Scientist: The target is an HTH tetR-type domain-containing protein.

Target sequence: MGTRDRAMDAAVELLGSHGLRALTHRRIDVAAGLPQGSTSNHFRTRAQLLQGVVEHLVAMEQAVFDAEERPQSIDGLVDALCTFIDLATGAQRTVTAARLALFVEAIHDHQVRDVLARGREHMEEWAAETVQSVGLPEPVITARRVMWQVEGIILQRLALGGERLSAEAEASLRACLGSDD

Starting nanobody, numbered sequentially along the chain: EVQLVESGGGLVQPGGSLRLSCAASGFTFGLLVTAWFRQAPGKEREGVSGINLFSGNTYYADSVKGRFTISSDNAKNTVYLQMNSLRPEDTAVYYCARASNRLLYGVPEEDFDYWGKGTLVTVSS

Modelled complex:
């Protein structure tokens, strides 16, 4: 594993655990077990560092979606979405928190926004193909609606700590798919 | 509902080989680290090897380095542990576990969220 990848893995963990203010070259080197100065050799400025972190996170998320089997039924799709939410707010919560921190940064940083938008477009394409494969109409619009709902559920669970019953999340997702009958 | 199922365990003579498989079913969404653990009778469970499915980086405990090889087939969502030159002290129940993306300086048990039920490996004459 190269030092750049080690630094970027540590950076995502640091960002998700401690927030954007914790994301510094020195703290990344410490968290990654790298010699002092290692991260600055790859990313000389804070802007370059932040760009590298968001690109690394997006690449990791794209690899995740590329590896998943596509659901073959509406019930399978709902199960996949509920599983994604549960993982994102549980075992994957640190990575999710890092992504959300970058989403907030994207409000004011167009370079961060552009990278996140490309990653989101890839995810929406995957979702649209899945919506189409299970026989639902208007796959692009439906996929976008579903992803907005998924993001809202994740944000509420992570930021506000409230738990919702799985049945509520499932019903909400079925409504977005147009199959709540 | 990630489910991990180990297979490939069995009885083997010292010096022999076995290949363990860990098949994941259900959606894994970013559980990019798979590790093998083992628990010998009367001992604490210990980390054996790990692989990061995103970066390809691997970890091996000193006791198995050079004898065991971890690999993955991402298309089948399966991780393998090739165990060569087996010794009686390798006798244990072997478990696979998965966790979110992380650096692999070791595989501490507490970092892993999803576990299989295990497969028994016995190395005996």
């Amino acid at each position: 594993m190269g030092t750049r990848d080690r630094a970027m893995d540590a950076a995502v963990e640091l960002l998700g655990s401690h927030g954007l203010r914790a994301l510094t070259h020195r703290r990344i080197d410490v968290a990654a077990g790298l010699p002092q100065g290692s991260t600055s050799n790859h990313f000389r400025t804070r802007a370059q560092l932040l760009q590298g972190v968001v690109e690394h996170l997006v690449a990791m998320e794209q690899a995740v979606f590329d590896a998943e089997e596509r659901p073959q039924s509406i019930d399978g799709l709902v199960d996949a979405l509920c599983t994604f939410i549960d993982l994102a707010t549980g075992a994957q919560r640190t990575v999710t928190a890092a992504r959300l921190a970058l989403f907030v940064e994207a409000i004011h940083d167009h370079q961060v926004r552009d990278v996140l938008a490309r990653g989101r477009e890839h995810m929406e394409e995957w979702a649209a193909e899945t919506v189409q494969s299970v026989g639902l109409p208007e796959p692009v619009i439906t996929a976008r609606r579903v992803m907005w709902q998924v993001e809202g559920i994740i944000l509420q669970r992570l930021a506000l700590g409230g738990e919702r019953l799985s049945a509520e999340a499932e019903a909400s997702l079925r409504a977005c798919l147009g199959s709540d009958d | 509902e990630v489910q991990l199922v180990e297979s490939g365990g069995g009885l083997v003579q010292p010096g022999g080989s076995l290949r363990l498989s860990c098949a994941a079913s259900g959606f894994t969404f970013g559980l990019l680290v798979t590790a093998w653990f083992r628990q010998a009778p009367g001992k604490e469970r210990e980390g054996v090897s790990g692989i990061n499915l995103f970066s390809g980086n691997t970890y091996y405990a000193d006791s198995v380095k050079g004898r065991f090889t971890i690999s993955s087939d991402n298309a089948k969502n399966t991780v393998y542990l090739q165990m060569n030159s087996l010794r009686p002290e390798d006798t244990a129940v072997y478990y696979c576990a998965r966790a979110s993306n992380r650096l692999l300086y070791g595989v501490p048990e507490e970092d892993f969220d999803y576990w299989g039920k295990g497969t028994l490996v016995t190395v005996s004459s």

Colleague: All structures and binding outcomes here are computed from modelled interfaces, not measured.

Scientist: The first step is F29P+L32E+L103D. The binder's F29 lies against target F65, F84 and L87, its L32 against M60 and V64, and its L103 against D9 and A32. What happens?

Colleague: Computed binding goes down, and no reliable pose emerges. Losing an aromatic ring and putting charge beside nonpolar target residues probably both hurt.

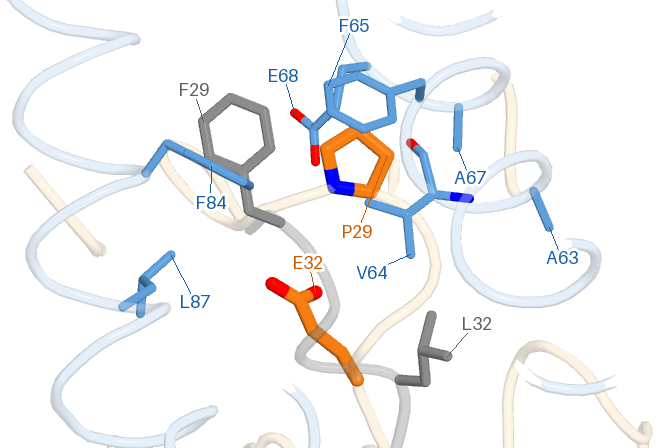
F29P+L32E overlaid on the earlier pose near target V64, F65 and F84, with old side chains gray, new ones orange and target residues blue. Only one of the repeated predictions is pictured each time, with dashes for its possible hydrogen bonds; the description keeps to bonds found in a majority of the models.

Scientist: What about F29L+N52R+S100T? Besides replacing that ring, it changes N52, which grazes target D9, and S100, which meets target Q92.

Colleague: The calculation disfavors it and leaves the placement uncertain. Leucine may fill the target's aromatic patch less well than phenylalanine.

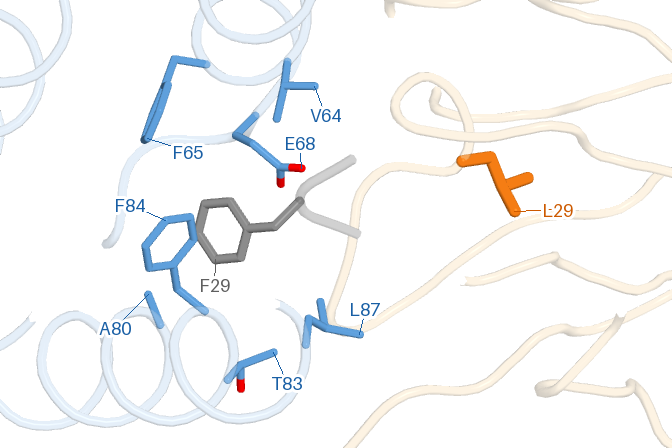
F29L overlaid on the earlier pose beside target F65, F84 and L87.

Scientist: Next is F54Y+N57S+L103W. In CDR2, F54 rests on target H56, A59, M60 and A63, and N57 hydrogen-bonds to target M1's backbone. L103 adjoins target D9.

Colleague: Computed binding drops. The larger rings might crowd the interface, but there is no dependable pose to check.

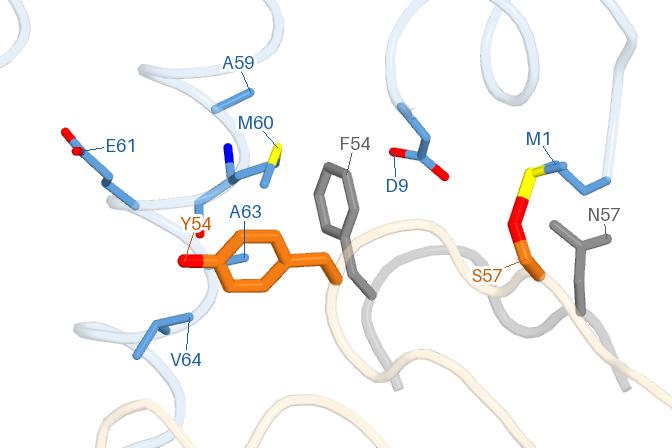
F54Y+N57S near target M1, A59, M60 and A63.

Scientist: And F27Y+L31I+L103T? F27 touches target E68, P71 and A80, L31 touches target L87, and L103 still meets target D9 and A32.

Colleague: It is disfavored, so the start remains the running best. The new contacts are too uncertain to explain why.

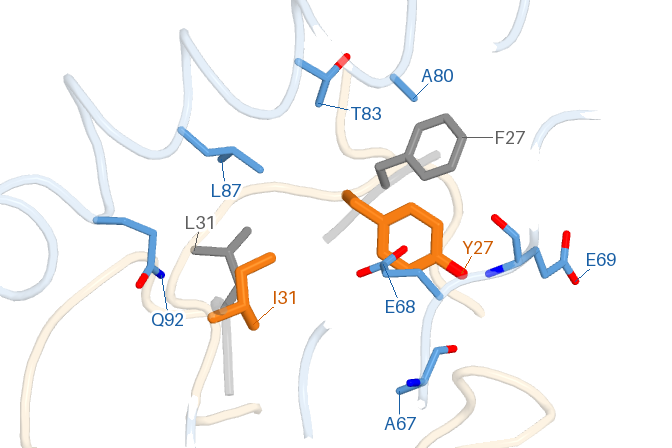
F27Y+L31I overlaid on the earlier pose near target E68, A80 and L87.

Scientist: L31G+R102Y removes the CDR1 side chain touching target L87 and replaces a CDR3 arginine with no stable contact. How does it fare?

Colleague: Computed binding goes up, making this the running best. Y102 lies against target M60, V64, Q92 and V95, while G31 has no lasting contact. The binder shifts: F27 leaves target P71 and A80, L103 reaches target E13, and N57 and S100 gain hydrogen bonds to target R6 and Q92, respectively. Tyrosine plausibly suits this largely nonpolar patch better than arginine, though glycine may also help by letting the loop rearrange.

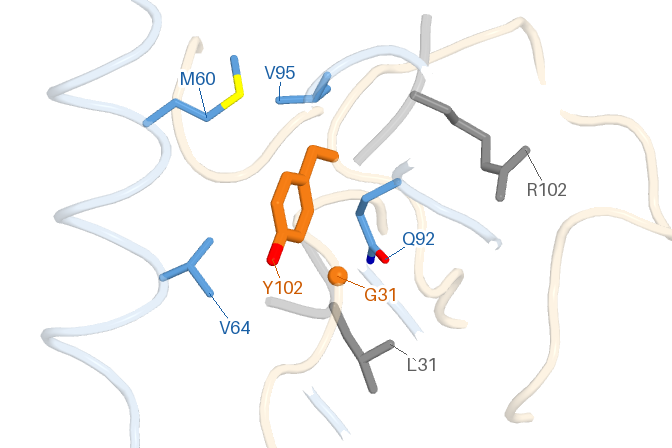
L31G+R102Y near target M60, V64, Q92 and V95, with the old binder overlaid on the new pose.

Scientist: Then comes A99S+S100L+Y105L, all in CDR3. A99 has no regular partner, S100's backbone bonds to target Q92, and Y105 now rests on target E13.

Colleague: The calculation favors it, and all three edits carry forward. L100 keeps the backbone bond and adds packing against target L87, L105 still meets target E13, and S99 stays unengaged. The leucine pairing probably buries more nonpolar surface, although its contribution isn't isolated.

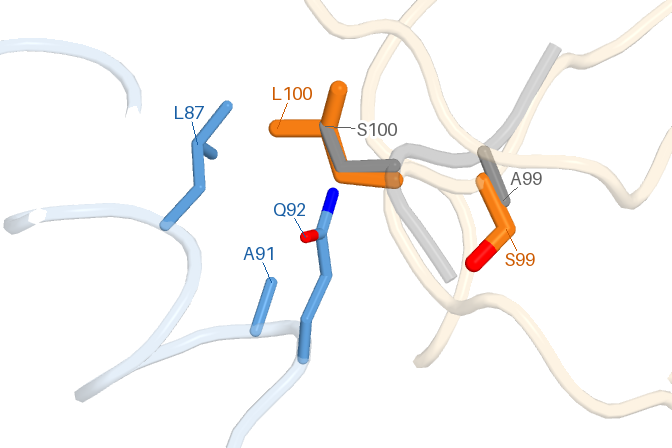
A99S+S100L near target L87, A91 and Q92.

Scientist: What of G56R+N57V+V107L? G56 grazes target M1, and V107 has no steady partner. N57 hydrogen-bonds to target D9 and the backbone of D5 and R6.

Colleague: Computed binding rises, and this becomes the running best. V57 trades those bonds for packing against target D5 and R6, R56 only brushes target M1, and L107 remains unengaged. The contacts don't clearly explain the gain, though arginine's charge might complement the acidic target helix nearby.

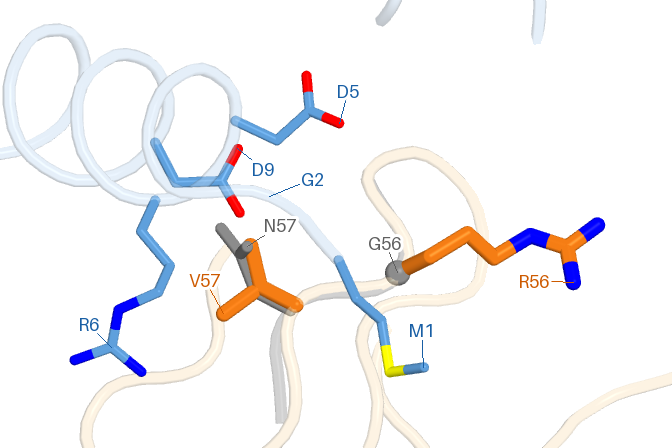
G56R+N57V near target M1, D5, R6 and D9.

Scientist: Now T28F+S55D+L103Y. T28 skims target E68, T83 and L87, S55 hydrogen-bonds to target D9, and L103 lies against target D9, E13 and V95.

Colleague: Computed binding falls sharply, even though F28 reaches target A80 and T83 and Y103 hydrogen-bonds to target E13. D55 puts a negative charge beside target D5 and D9, so repulsion and the lost serine bond may outweigh the added contacts.

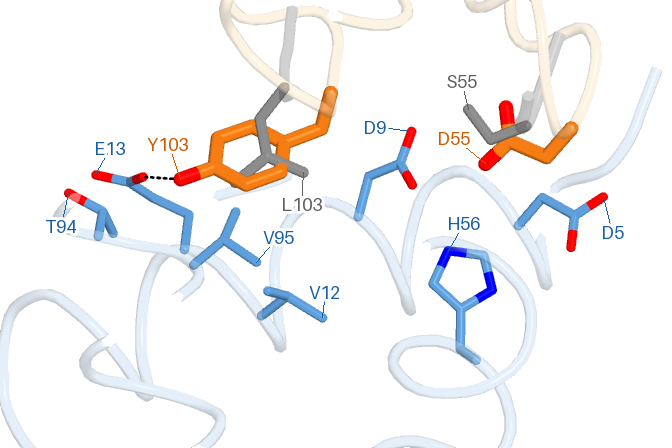
S55D+L103Y near target D5, D9, V12 and E13.

Scientist: How about F54L+S55M+N101R? F54 covers the target helix from H56 to A63, S55 bonds to target D9, and N101 brushes target A91.

Colleague: It is strongly disfavored. L54 touches only target A63 and V64, M55 trades the hydrogen bond for target A59 and M60, and R101 stays peripheral. Binder L32 also loses target M60. Flexible side chains seem poor substitutes for the ring and hydroxyl here.

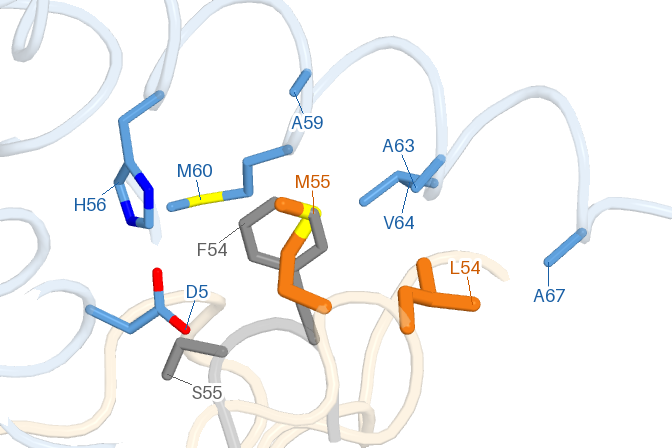
F54L+S55M near target H56, A59, M60 and A63.

Scientist: And N101L+Y102V+L103H? N101 is marginal, Y102 covers target M60, V64 and V95 while hydrogen-bonding to Q92, and L103 also touches target V95.

Colleague: Computed binding goes far down. L101 remains marginal, V102 loses target V64 and the Q92 bond, and H103 bonds to target E13 but leaves V95. Thinner coverage of the nonpolar patch is a likely cause.

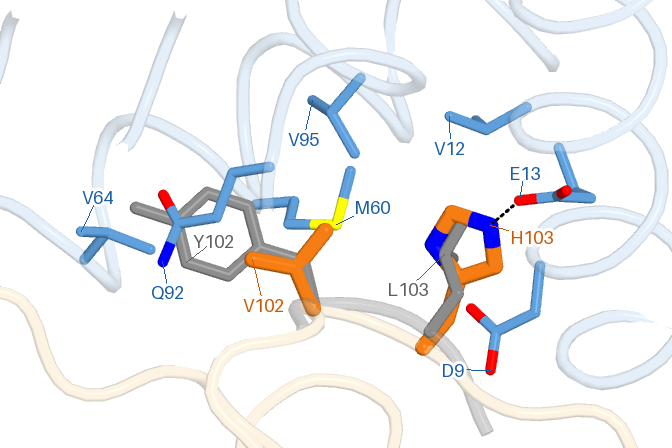
Y102V+L103H near target E13, V64, Q92 and V95.

Scientist: Next, G31E+L32F+L105V. G31 grazes target Q92, L32 sits on target M60 and V64, and L105 meets target E13.

Colleague: The calculation heavily disfavors it and cannot place the binder reliably. CDR1 may lack room for two larger side chains.

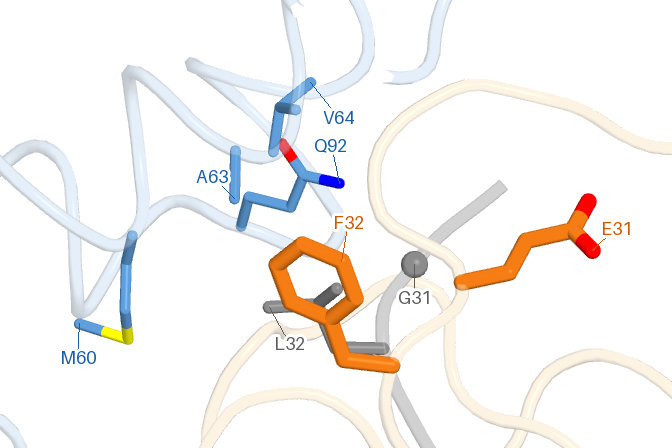
G31E+L32F near target M60, V64 and Q92.

Scientist: What does F29R+L32S+L100E do? F29 nestles among target F65, E68, A80 and F84, L32 meets target M60 and V64, and L100 meets target L87.

Colleague: Computed binding plunges, with no trustworthy pose. Three hydrophobic contacts become charged or polar, which presumably makes them costly to bury.

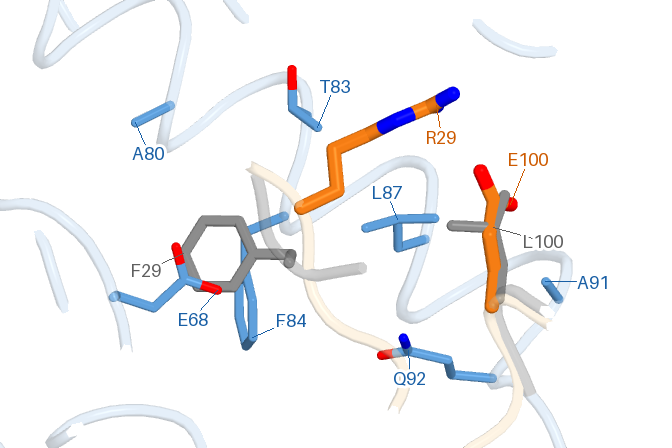
F29R+L100E near target E68, F84, L87 and Q92.

Scientist: Then F29S+F54L+N101S, changing the rings against target F84 and H56, respectively, and the asparagine near target A91?

Colleague: It is strongly disfavored, and the pose is unresolved. An earlier variant with F54L kept a pose, which casts suspicion on F29S without isolating it.

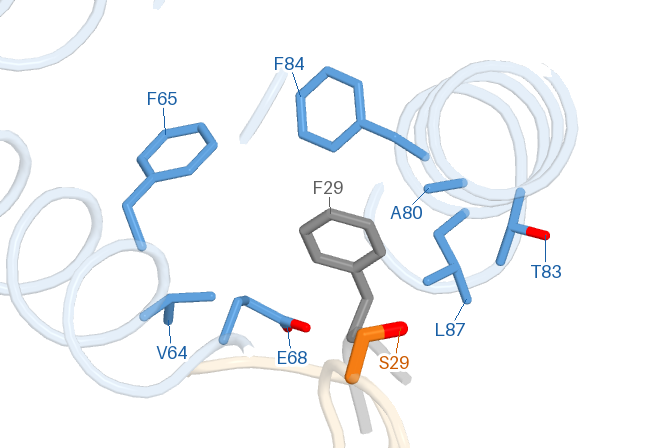
F29S near target F65, E68, A80 and F84.

Scientist: F54Y+V57R alters the ring on target A59 and M60 and the valine on target D5 and R6. What follows?

Colleague: A large drop in computed binding, without a clear pose. The added hydroxyl may fit poorly, or arginine may be repelled by target R6. Both steps containing F54Y are disfavored, but neither tests it alone.

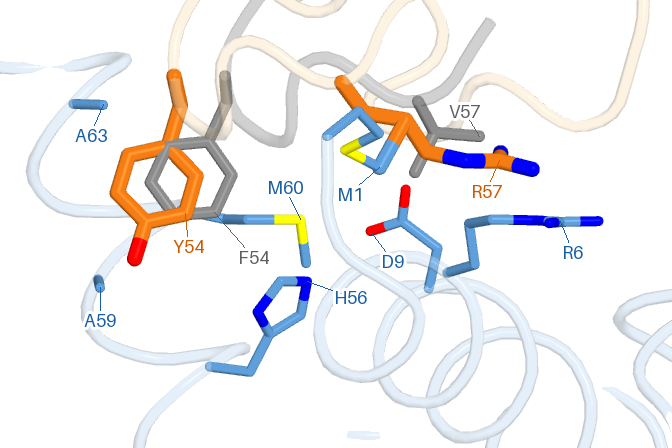
F54Y+V57R near target R6, H56, A59 and M60.

Scientist: And Y102R+L103K? Both old residues touch target V95, with Y102 also on target M60 and L103 on target D9 and E13.

Colleague: Computed binding falls steeply, and the placement is uncertain. Despite the nearby target acids, this surface appears to prefer nonpolar packing to positive charges.

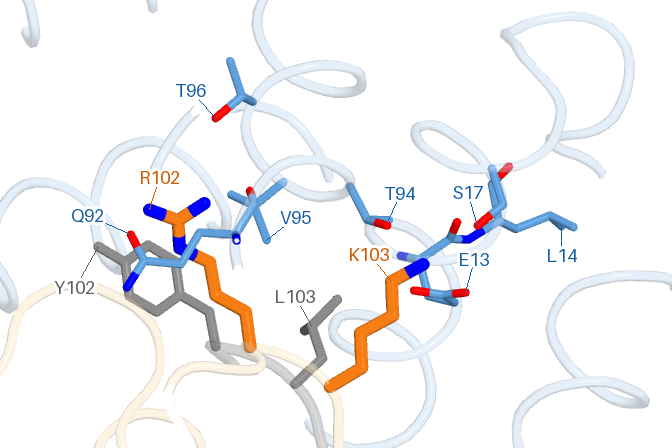
Y102R+L103K overlaid on the earlier pose near target E13, Q92 and V95.

Scientist: What about F29L+V57L+L100V? F29 contacts target F65 and F84, V57 target D5 and R6, and L100 target L87.

Colleague: The calculation disfavors it by a wide margin and yields no dependable pose. All three stay hydrophobic, so size and shape probably matter too.

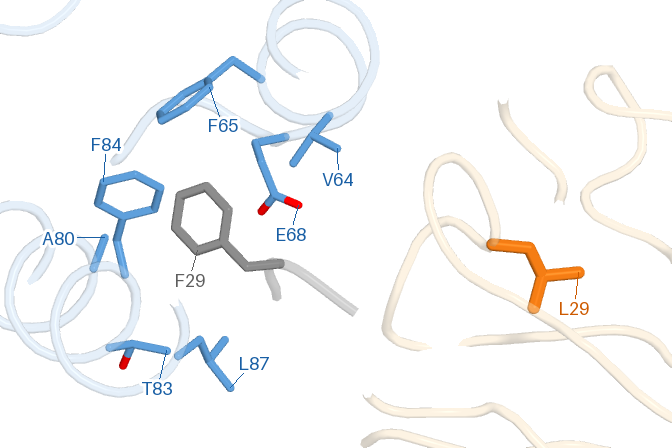
F29L overlaid on the earlier pose near target F65, A80 and F84.

Scientist: Which design is best overall?

Colleague: The one carrying L31G+G56R+N57V+A99S+S100L+R102Y+Y105L+V107L. Its computed binding is far above the start's, and its interface is confidently predicted.

Its sequence: EVQLVESGGGLVQPGGSLRLSCAASGFTFGGLVTAWFRQAPGKEREGVSGINLFSRVTYYADSVKGRFTISSDNAKNTVYLQMNSLRPEDTAVYYCARSLNYLLLGLPEEDFDYWGKGTLVTVSS

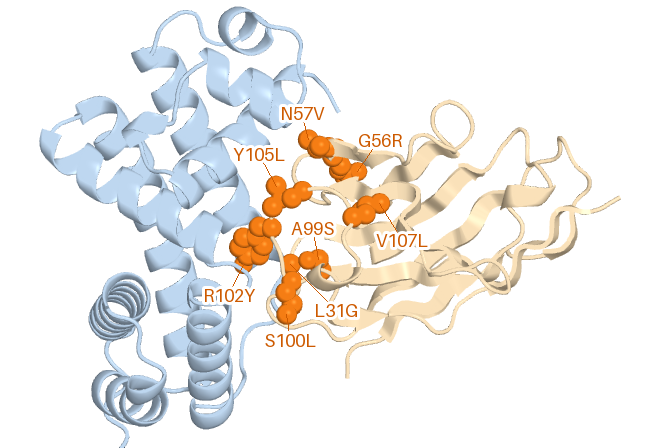
The whole final complex, with the target pale blue, the binder pale orange and side chains that differ from the start as orange spheres.

Scientist: What does this target want from a binder?

Colleague: The predictions favor three aromatic anchors on the binder: F29 against target F65 and F84, F54 along the target's H56 to A63 stretch, and Y102 across target M60, V64 and V95. Aliphatic side chains surround them, with L32 on target M60 and V64, V57 on target D5 and R6, L100 on target L87, L103 on target V95 and L105 on target E13. Small, neutral S55 hydrogen-bonds to target D9, while Y102 and the backbones of F29 and L100 bond to target Q92.

Because the edits come in groups, each position's preference is an inference. Still, the predictions favor keeping binder position 31 small, and they argue against shrinking the aromatic anchors, putting charge at the hydrophobic contacts, or placing an acid beside target D5 and D9.